The target is the UPF0102 protein C0593_11305 from a Marinilabiliales bacterium: MAKHLETGKQGENIAADYIASKKYKILARNWTAGHLELDIVAKKDNMLIIVEVKTRSGNLEMYNPAIAVNKQKQRQLIRAANRYILAYNINEEVRFDIISVFINGNEHAISHLEDAFYPTL

The starting binder is a nanobody (VHH): QVQLVESGGGLVQAGGSLRLSCAASGSTSGINAMGWYRQAPGKQRELVAVIYNNGYTIYADSVEGRSTISSDNAKNTVYLQLSSLKPEDTAVYYCNAKDVSGGYLDGDDQYWGQGTQVTVSS

The predicted pose of the binder on its target:
Amino acid sequence: MAKHLETGKQGENIAADYIASKKYKILARNWTAGHLELDIVAKKDNMLIIVEVKTRSGNLEMYNPAIAVNKQKQRQLIRAANRYILAYNINEEVRFDIISVFINGNEHAISHLEDAFYPTL
Amino acid sequence: QVQLVESGGGLVQAGGSLRLSCAASGSTSGINAMGWYRQAPGKQRELVAVIYNNGYTIYADSVEGRSTISSDNAKNTVYLQLSSLKPEDTAVYYCNAKDVSGGYLDGDDQYWGQGTQVTVSS
């Protein structure tokens, strides 16, 4: 139980540190509005970036990021992002990214998929 | 509670080197990462480097190739070696520790030191 929670939190911390290293400005982490949640909200190049973090064990070579977030989760992220946009009067374009953090003993790998999906109206 | 104490800051000429130290004390068993951030006057605090308890490291692009973060787990201490220093490296450097043993909702499970000034003269 505790190790599982620590691994997920570690993955989120790694993802946040990774995008900070790439000059993203983190605006919020684990932002909530009711039951809606956003893992990381960031800004870069006048874009609002919504980052979903997936922590995994296993081999990066077998990973297919296109299936990392299913359609139901995409809809939830879009709803949460819209709530954030309204709450903070955001006028920038919005981009949805997925960061997968692979933790395998003392080895780590990071996959950052920019523009992972587009909101449908 | 975790207390973080930085040392090793100071005045150095451009091209020089410094080694910063940060010692953690208190309830440290839940800490899985320690690192360094810096804040120049009028600028936002930015990441410099982080080391995780399994040895994984992340460096900001601005210091990659000029910095090395390392840890001494027996002393709960992390070090940041900065080399080839430039005037733009002038900032207050803050030690940071991330605790993963807390609750399921992310609050600020981070601890911060008081900061140590690094000044790089041209």

The nanobody sits along the target helix that includes K9 to K22, and reaches the strand residues K25 and H108. Its V50, Y52, I58 and K98 gather around target D17, while framework L47 and D61 meet the helix near target S21. Numbering is sequential along each chain and follows no antibody scheme.

All structures and outcomes here come from computation, not from experiment. Each trial makes substitutions in the parent, meaning the best binder so far, and is compared with it.

## Trial 1

Is N54R + V100K + G103L harmful or helpful?

Result: Harmful, by prediction, so the parent stays. In CDR2, N54 hydrogen-bonds to target H108 and the backbone of target G105. In CDR3, V100 rests against target E6 and K9, and G103 grazes that lysine. The variant cannot be placed reliably. Added bulk or positive charge may be responsible, but no one substitution can be blamed.

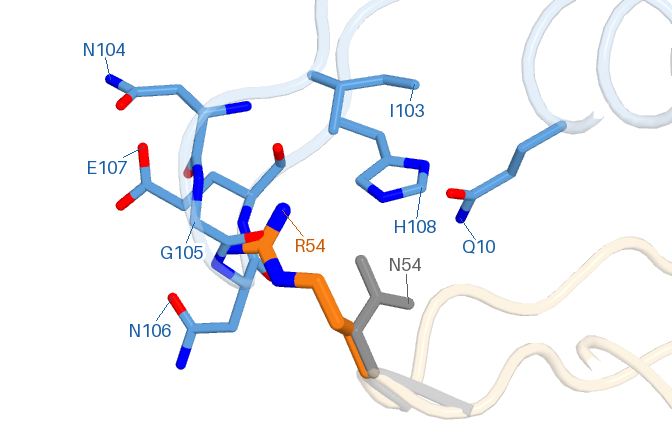
N54R laid onto the parent's pose near target G105 and H108, with the old side chain gray, the new one orange and target residues blue. Each close-up shows one of several predicted models, with close polar atoms joined by dashes; the text counts only contacts that most of the models share.

## Trial 2

Does I58F strengthen or weaken the complex?

Result: It weakens the modelled complex and is dropped. I58, in CDR2, nestles against target D17 and Y18. Phenylalanine is also hydrophobic, yet yields no dependable pose, suggesting that a broad ring fits poorly here.

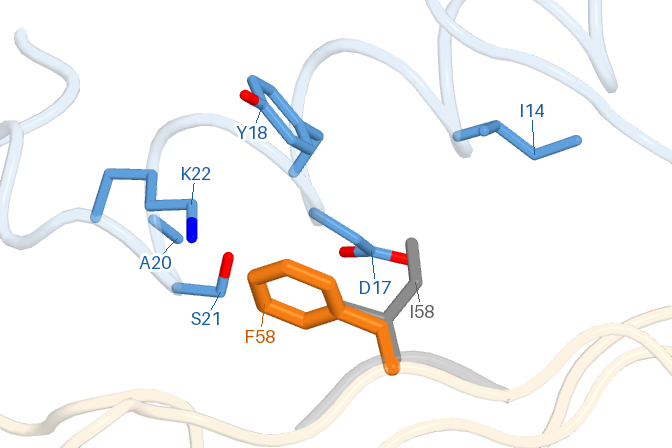
I58F laid onto the parent's pose beside target D17 and Y18.

## Trial 3

What's the likely effect of N54Y?

Result: A predicted loss in binding, and the parent stands. The binder's placement becomes uncertain. A long phenol probably cannot reproduce the hydrogen bonds that the short amide makes to target G105 and H108.

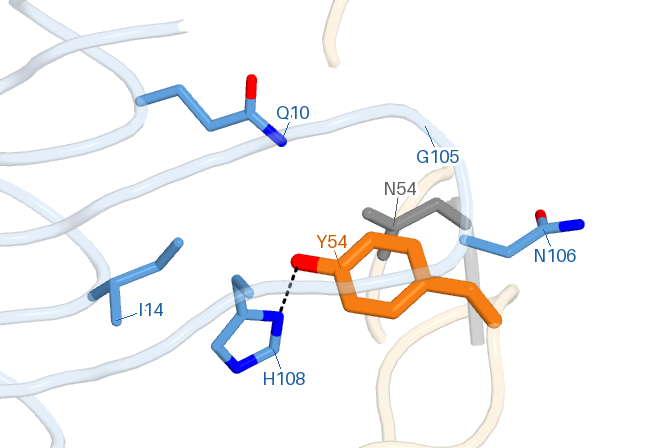
N54Y near target G105, N106 and H108.

## Trial 4

Is D99Q harmful or helpful?

Result: Harmful in the model, so D99 stays. This CDR3 aspartate only brushes target K9, yet the neutral glutamine leaves no convincing pose. So faint a contact does not explain the loss.

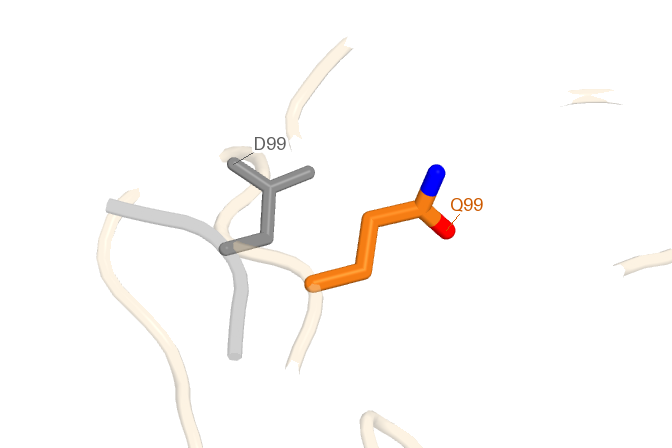
D99Q, with no target residue close enough to draw.

## Trial 5

Does Y56D + G102R + D106E strengthen or weaken the complex?

Result: It is predicted to weaken it and is discarded. Y56, in CDR2, leans on target H108. In CDR3, G102 skims target K9 and D106 has no lasting partner. No trustworthy pose emerges. Trading a ring for a small charged group may remove useful packing, though the other substitutions could contribute.

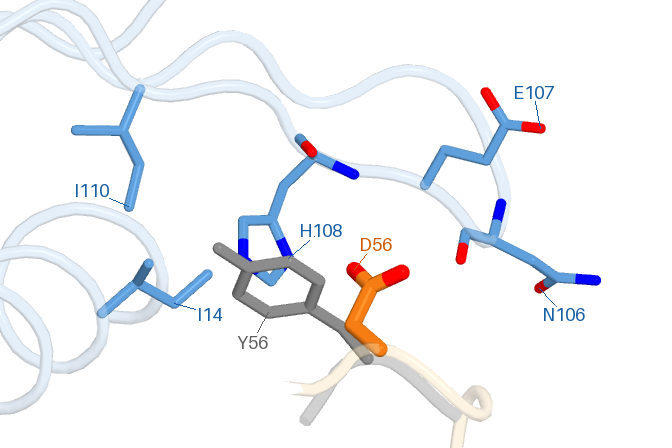
Y56D near target I14, H108 and I110.

## Trial 6

What's the likely effect of N53S + Y56L + K98R?

Result: A large predicted gain in binding, and this becomes the parent. Where Y56 lay against target H108, L56 meets target I14, H108 and I110, and its backbone hydrogen-bonds to that histidine. Leucine plausibly suits this largely nonpolar patch between helix and strand. In CDR2, the unengaged N53 gives way to a serine that bonds to the backbone of target K3 and L5. In CDR3, R98 keeps the lysine's salt bridge to target D17, though not its packing on target N13.

The pose also moves. Binder I31, N32 and M34 reach the target's N-terminus, while binder Q44, N54 and V100 let go of target K25, G105 and K9, respectively. The credit belongs to the three substitutions together.

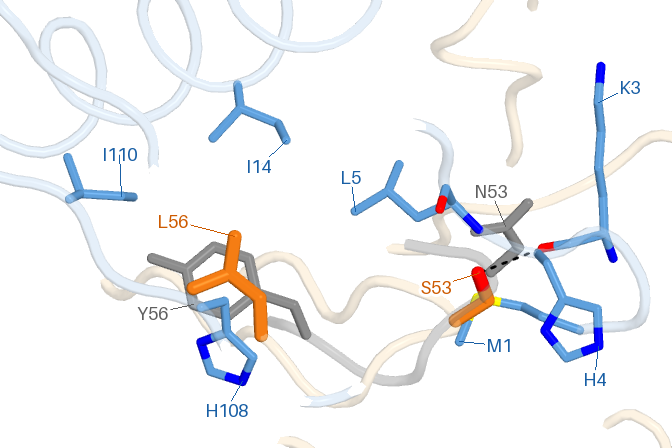
Y56L and N53S with target K3, L5, I14, H108 and I110.

## Trial 7

Is N32D harmful or helpful?

Result: Helpful, by prediction, and it joins the new parent. This CDR1 residue leaves target K3 and hydrogen-bonds to target Q10, whose amide is a good donor for a carboxylate. Binder Y52 gains packing on target Q10 and N13, plus a bond to the latter's backbone. Binder I31, M34 and S53 lose contacts with the target's first residues. A closer fit along the helix seems to outweigh that loss.

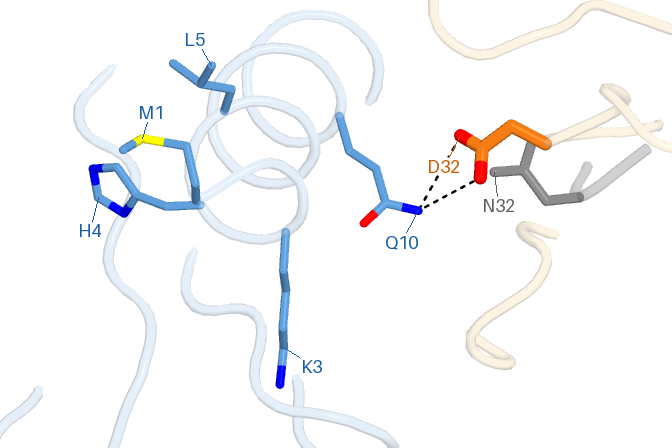
N32D with target K3 and Q10.

## Trial 8

Does L56F + V100G + D106S strengthen or weaken the complex?

Result: It weakens the computed complex and is not kept. F56 retains the leucine's contacts with target I14 and H108 and adds target I110. V100, now back against target K9, becomes a glycine whose backbone bonds to target N13. Position 106 stays free.

Binder CDR1 returns to the target's N-terminus, D32 releases target Q10, and Y52 loses a bond to the backbone of target I14. This partly reverses the previous trial's exchange, which may explain the setback.

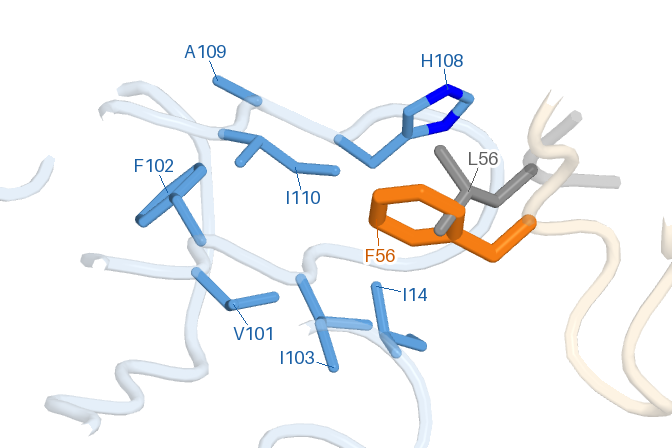
L56F among target I14, H108 and I110.

## Trial 9

What's the likely effect of M34V + L105P + D108G?

Result: No real change in predicted binding, so the parent is retained. Binder positions 34, in CDR1, and 108, in CDR3, have no persistent partner before or after. The pose shifts, and CDR3 position 105 swaps a glancing contact with target R29 for one with target K9. These side chains seem peripheral.

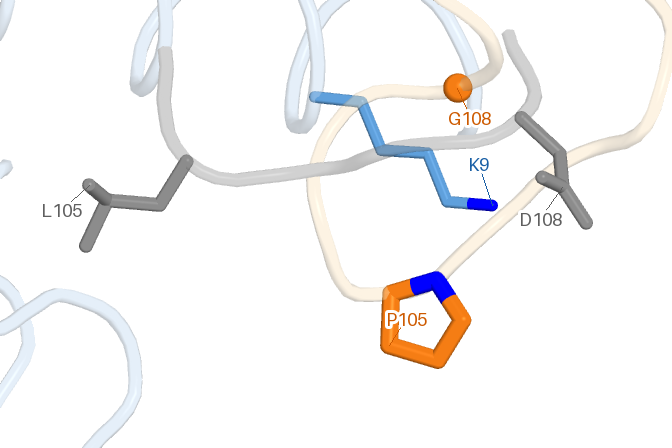
L105P and D108G near target K9, with the old binder laid onto the new pose.

## Trial 10

Is S53T harmful or helpful?

Result: Neither, in the model, and S53 remains. Serine now only grazes target Q10, and threonine, with its extra methyl, makes no regular contact. Binder Y52 and I58 lose packing on target N13 and I14, respectively, at no evident cost.

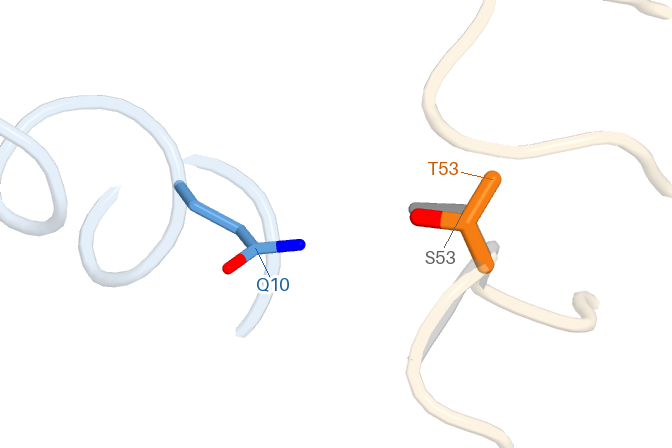
S53T near target Q10.

## Trial 11

Does Y52V + G55K + I58W strengthen or weaken the complex?

Result: It greatly weakens the predicted complex and is set aside. All three lie in CDR2. Y52 spans target Q10, N13, I14 and D17, I58 fits against target I14, D17 and Y18, and G55 is free. The variant has no reliable placement. Removing one ring and crowding in another could both hurt, but this trial cannot separate the effects.

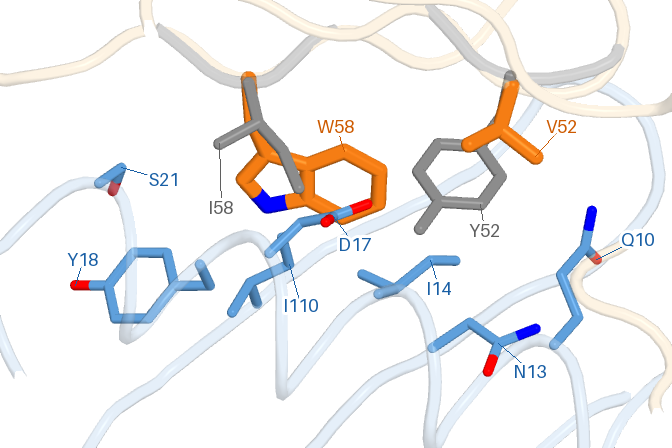
I58W and Y52V laid onto the parent's pose, with target N13, I14, D17 and Y18.

## Trial 12

What's the likely effect of Y52L?

Result: A large predicted loss in binding, so Y52 stays. Besides packing along the helix, the tyrosine hydrogen-bonds to target D17 and the backbone of target N13 and I14. Leucine lacks both ring and hydroxyl, and no credible pose is found. Hydrophobicity alone appears insufficient.

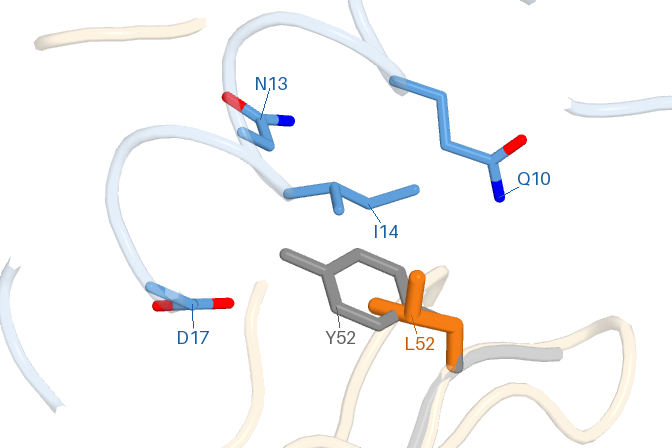
Y52L laid onto the parent's pose beside target Q10, N13, I14 and D17.

## Trial 13

Is Y52S harmful or helpful?

Result: Very harmful, by prediction, and the parent holds. Again the pose is uncertain. Serine has a hydroxyl but is probably too short to reach the tyrosine's partners or cover the helix. Together with the valine and leucine variants, this suggests a need for both a broad surface and a polar tip.

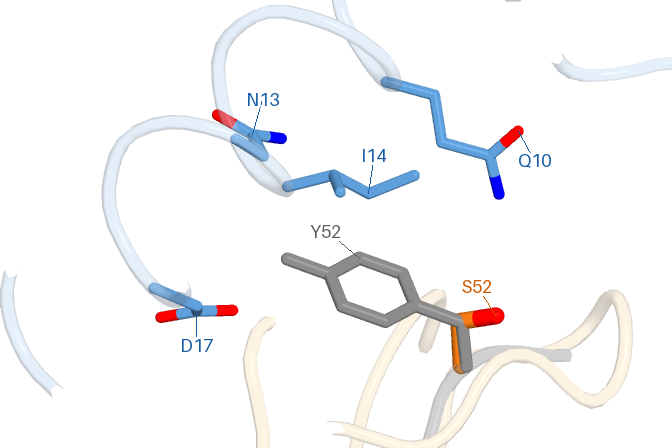
Y52S laid onto the parent's pose beside target Q10, N13, I14 and D17.

## Trial 14

Does G55S strengthen or weaken the complex?

Result: It does neither in the model and is not adopted. Glycine has no partner, and serine only skims target N106 and H108. There seems to be room for a small side chain, with little to gain.

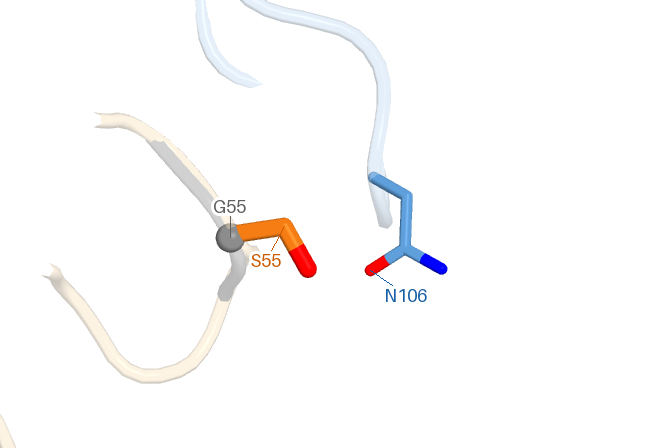
G55S near target N106.

## Trial 15

What's the likely effect of N54L + Y59F + G102R?

Result: Predicted binding is about the same, so the parent continues. N54 is by now only loosely engaged, and leucine settles against target Q10, I103 and H108. Position 59, in CDR2, brushes target S21 with or without its hydroxyl, and position 102 remains free. The pose shifts, giving binder D109 a salt bridge to target K9 while I58 leaves target I14. Gains and losses may cancel.

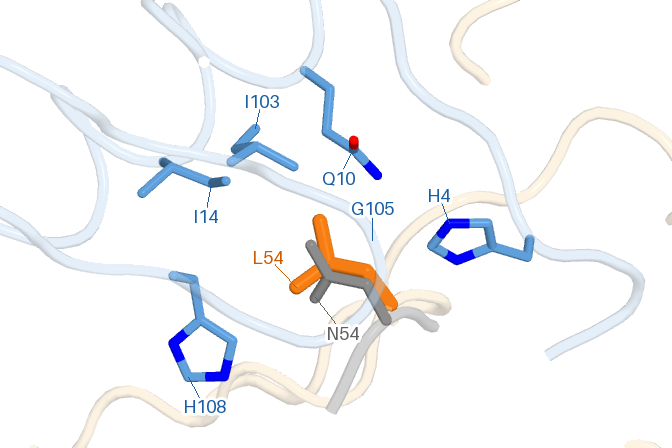
N54L with target Q10, I103 and H108.

## Trial 16

Is D32K harmful or helpful?

Result: Harmful, as computed, and D32 is kept. Lysine exchanges the hydrogen bond to target Q10 for a salt bridge to target E6. Binder Y52 and I58 also lose some packing, but S53T did that without penalty. The missing bond to target Q10 is therefore the likelier cause.

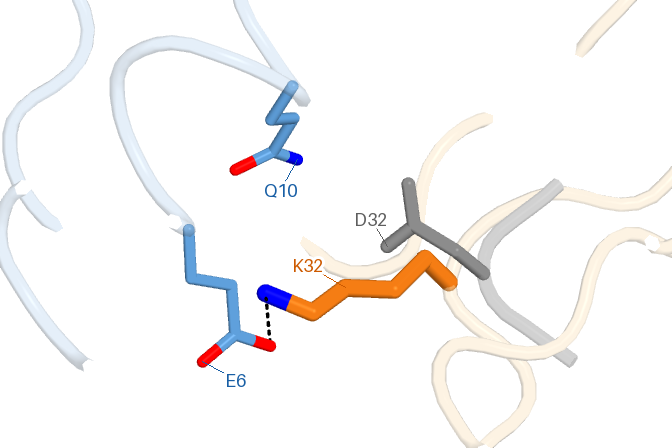
D32K with target E6 and Q10.

## Trial 17

Does G103N + Y104S + L105I strengthen or weaken the complex?

Result: Neither, by prediction, and the parent is unchanged. In CDR3, G103 is free, while Y104 and L105 make only light contact with target R29. None of the replacements engages the target consistently, so this stretch appears to contribute little.

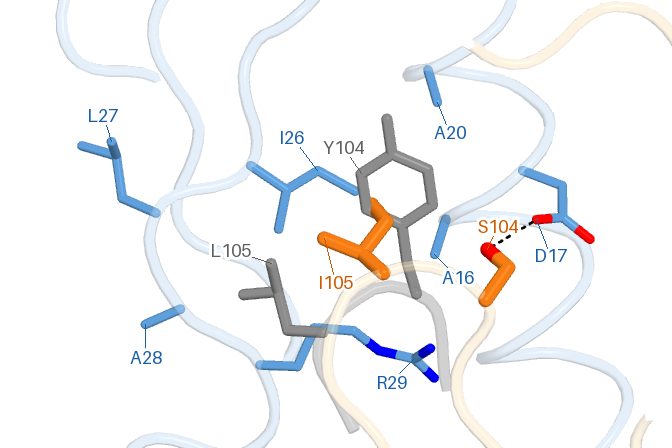
Y104S and L105I, with target R29 and its surroundings.

## Trial 18

What's the likely effect of D99V?

Result: A predicted loss in binding, so it is left out. Neither side chain holds on to the target, although binder Y52 loses its packing on target Q10. Since glutamine also fared worse here, the aspartate may help shape CDR3, but the contacts do not establish that.

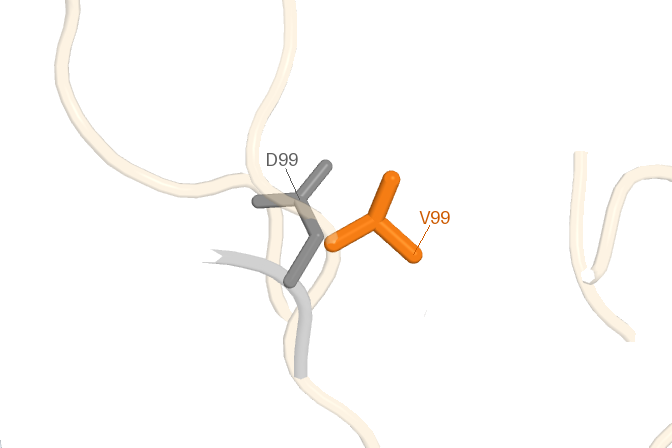
D99V, with no target residue within drawing range.

## The best design

The best design comes from trial 7 and carries N32D + N53S + Y56L + K98R. It is predicted to bind far better than the start, with moderate confidence in the modelled interface.

Its sequence is: QVQLVESGGGLVQAGGSLRLSCAASGSTSGIDAMGWYRQAPGKQRELVAVIYSNGLTIYADSVEGRSTISSDNAKNTVYLQLSSLKPEDTAVYYCNARDVSGGYLDGDDQYWGQGTQVTVSS

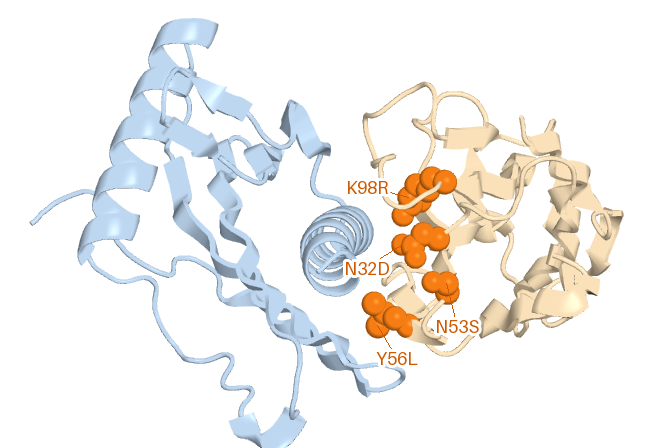
The final complex, with the target pale blue, the binder pale orange and the side chains that differ from the start as orange spheres.

## What this target wants

The predictions favor a binder that closely follows the target helix from Q10 to K22. At the centre, they favor tyrosine at binder position 52 for both packing and hydrogen bonding, and a short acidic residue at 32 to meet target Q10. Branched aliphatic residues at 56 and 58 cover target I14, with L56 reaching target H108 and I58 reaching target Y18. R98 supplies a positive charge for target D17. L56 and R98 arrived together with S53, so their separate value is unknown.

Other contacts were never tested directly. Binder L47 and V50 lie against the helix, and binder E46 and D61 form salt bridges with target K23 and K22, respectively.

The predictions argue against shrinking binder Y52, putting a large ring at 58, placing lysine at 32, or replacing D99 with glutamine or valine. Tyrosine at 54 also fared worse in the starting design. Modest changes at binder positions 53 and 55, and the substitutions in trial 17 at 103 to 105, are tolerated without benefit. Extra contacts, even a salt bridge, bring no predicted gain when they replace the bond to target Q10.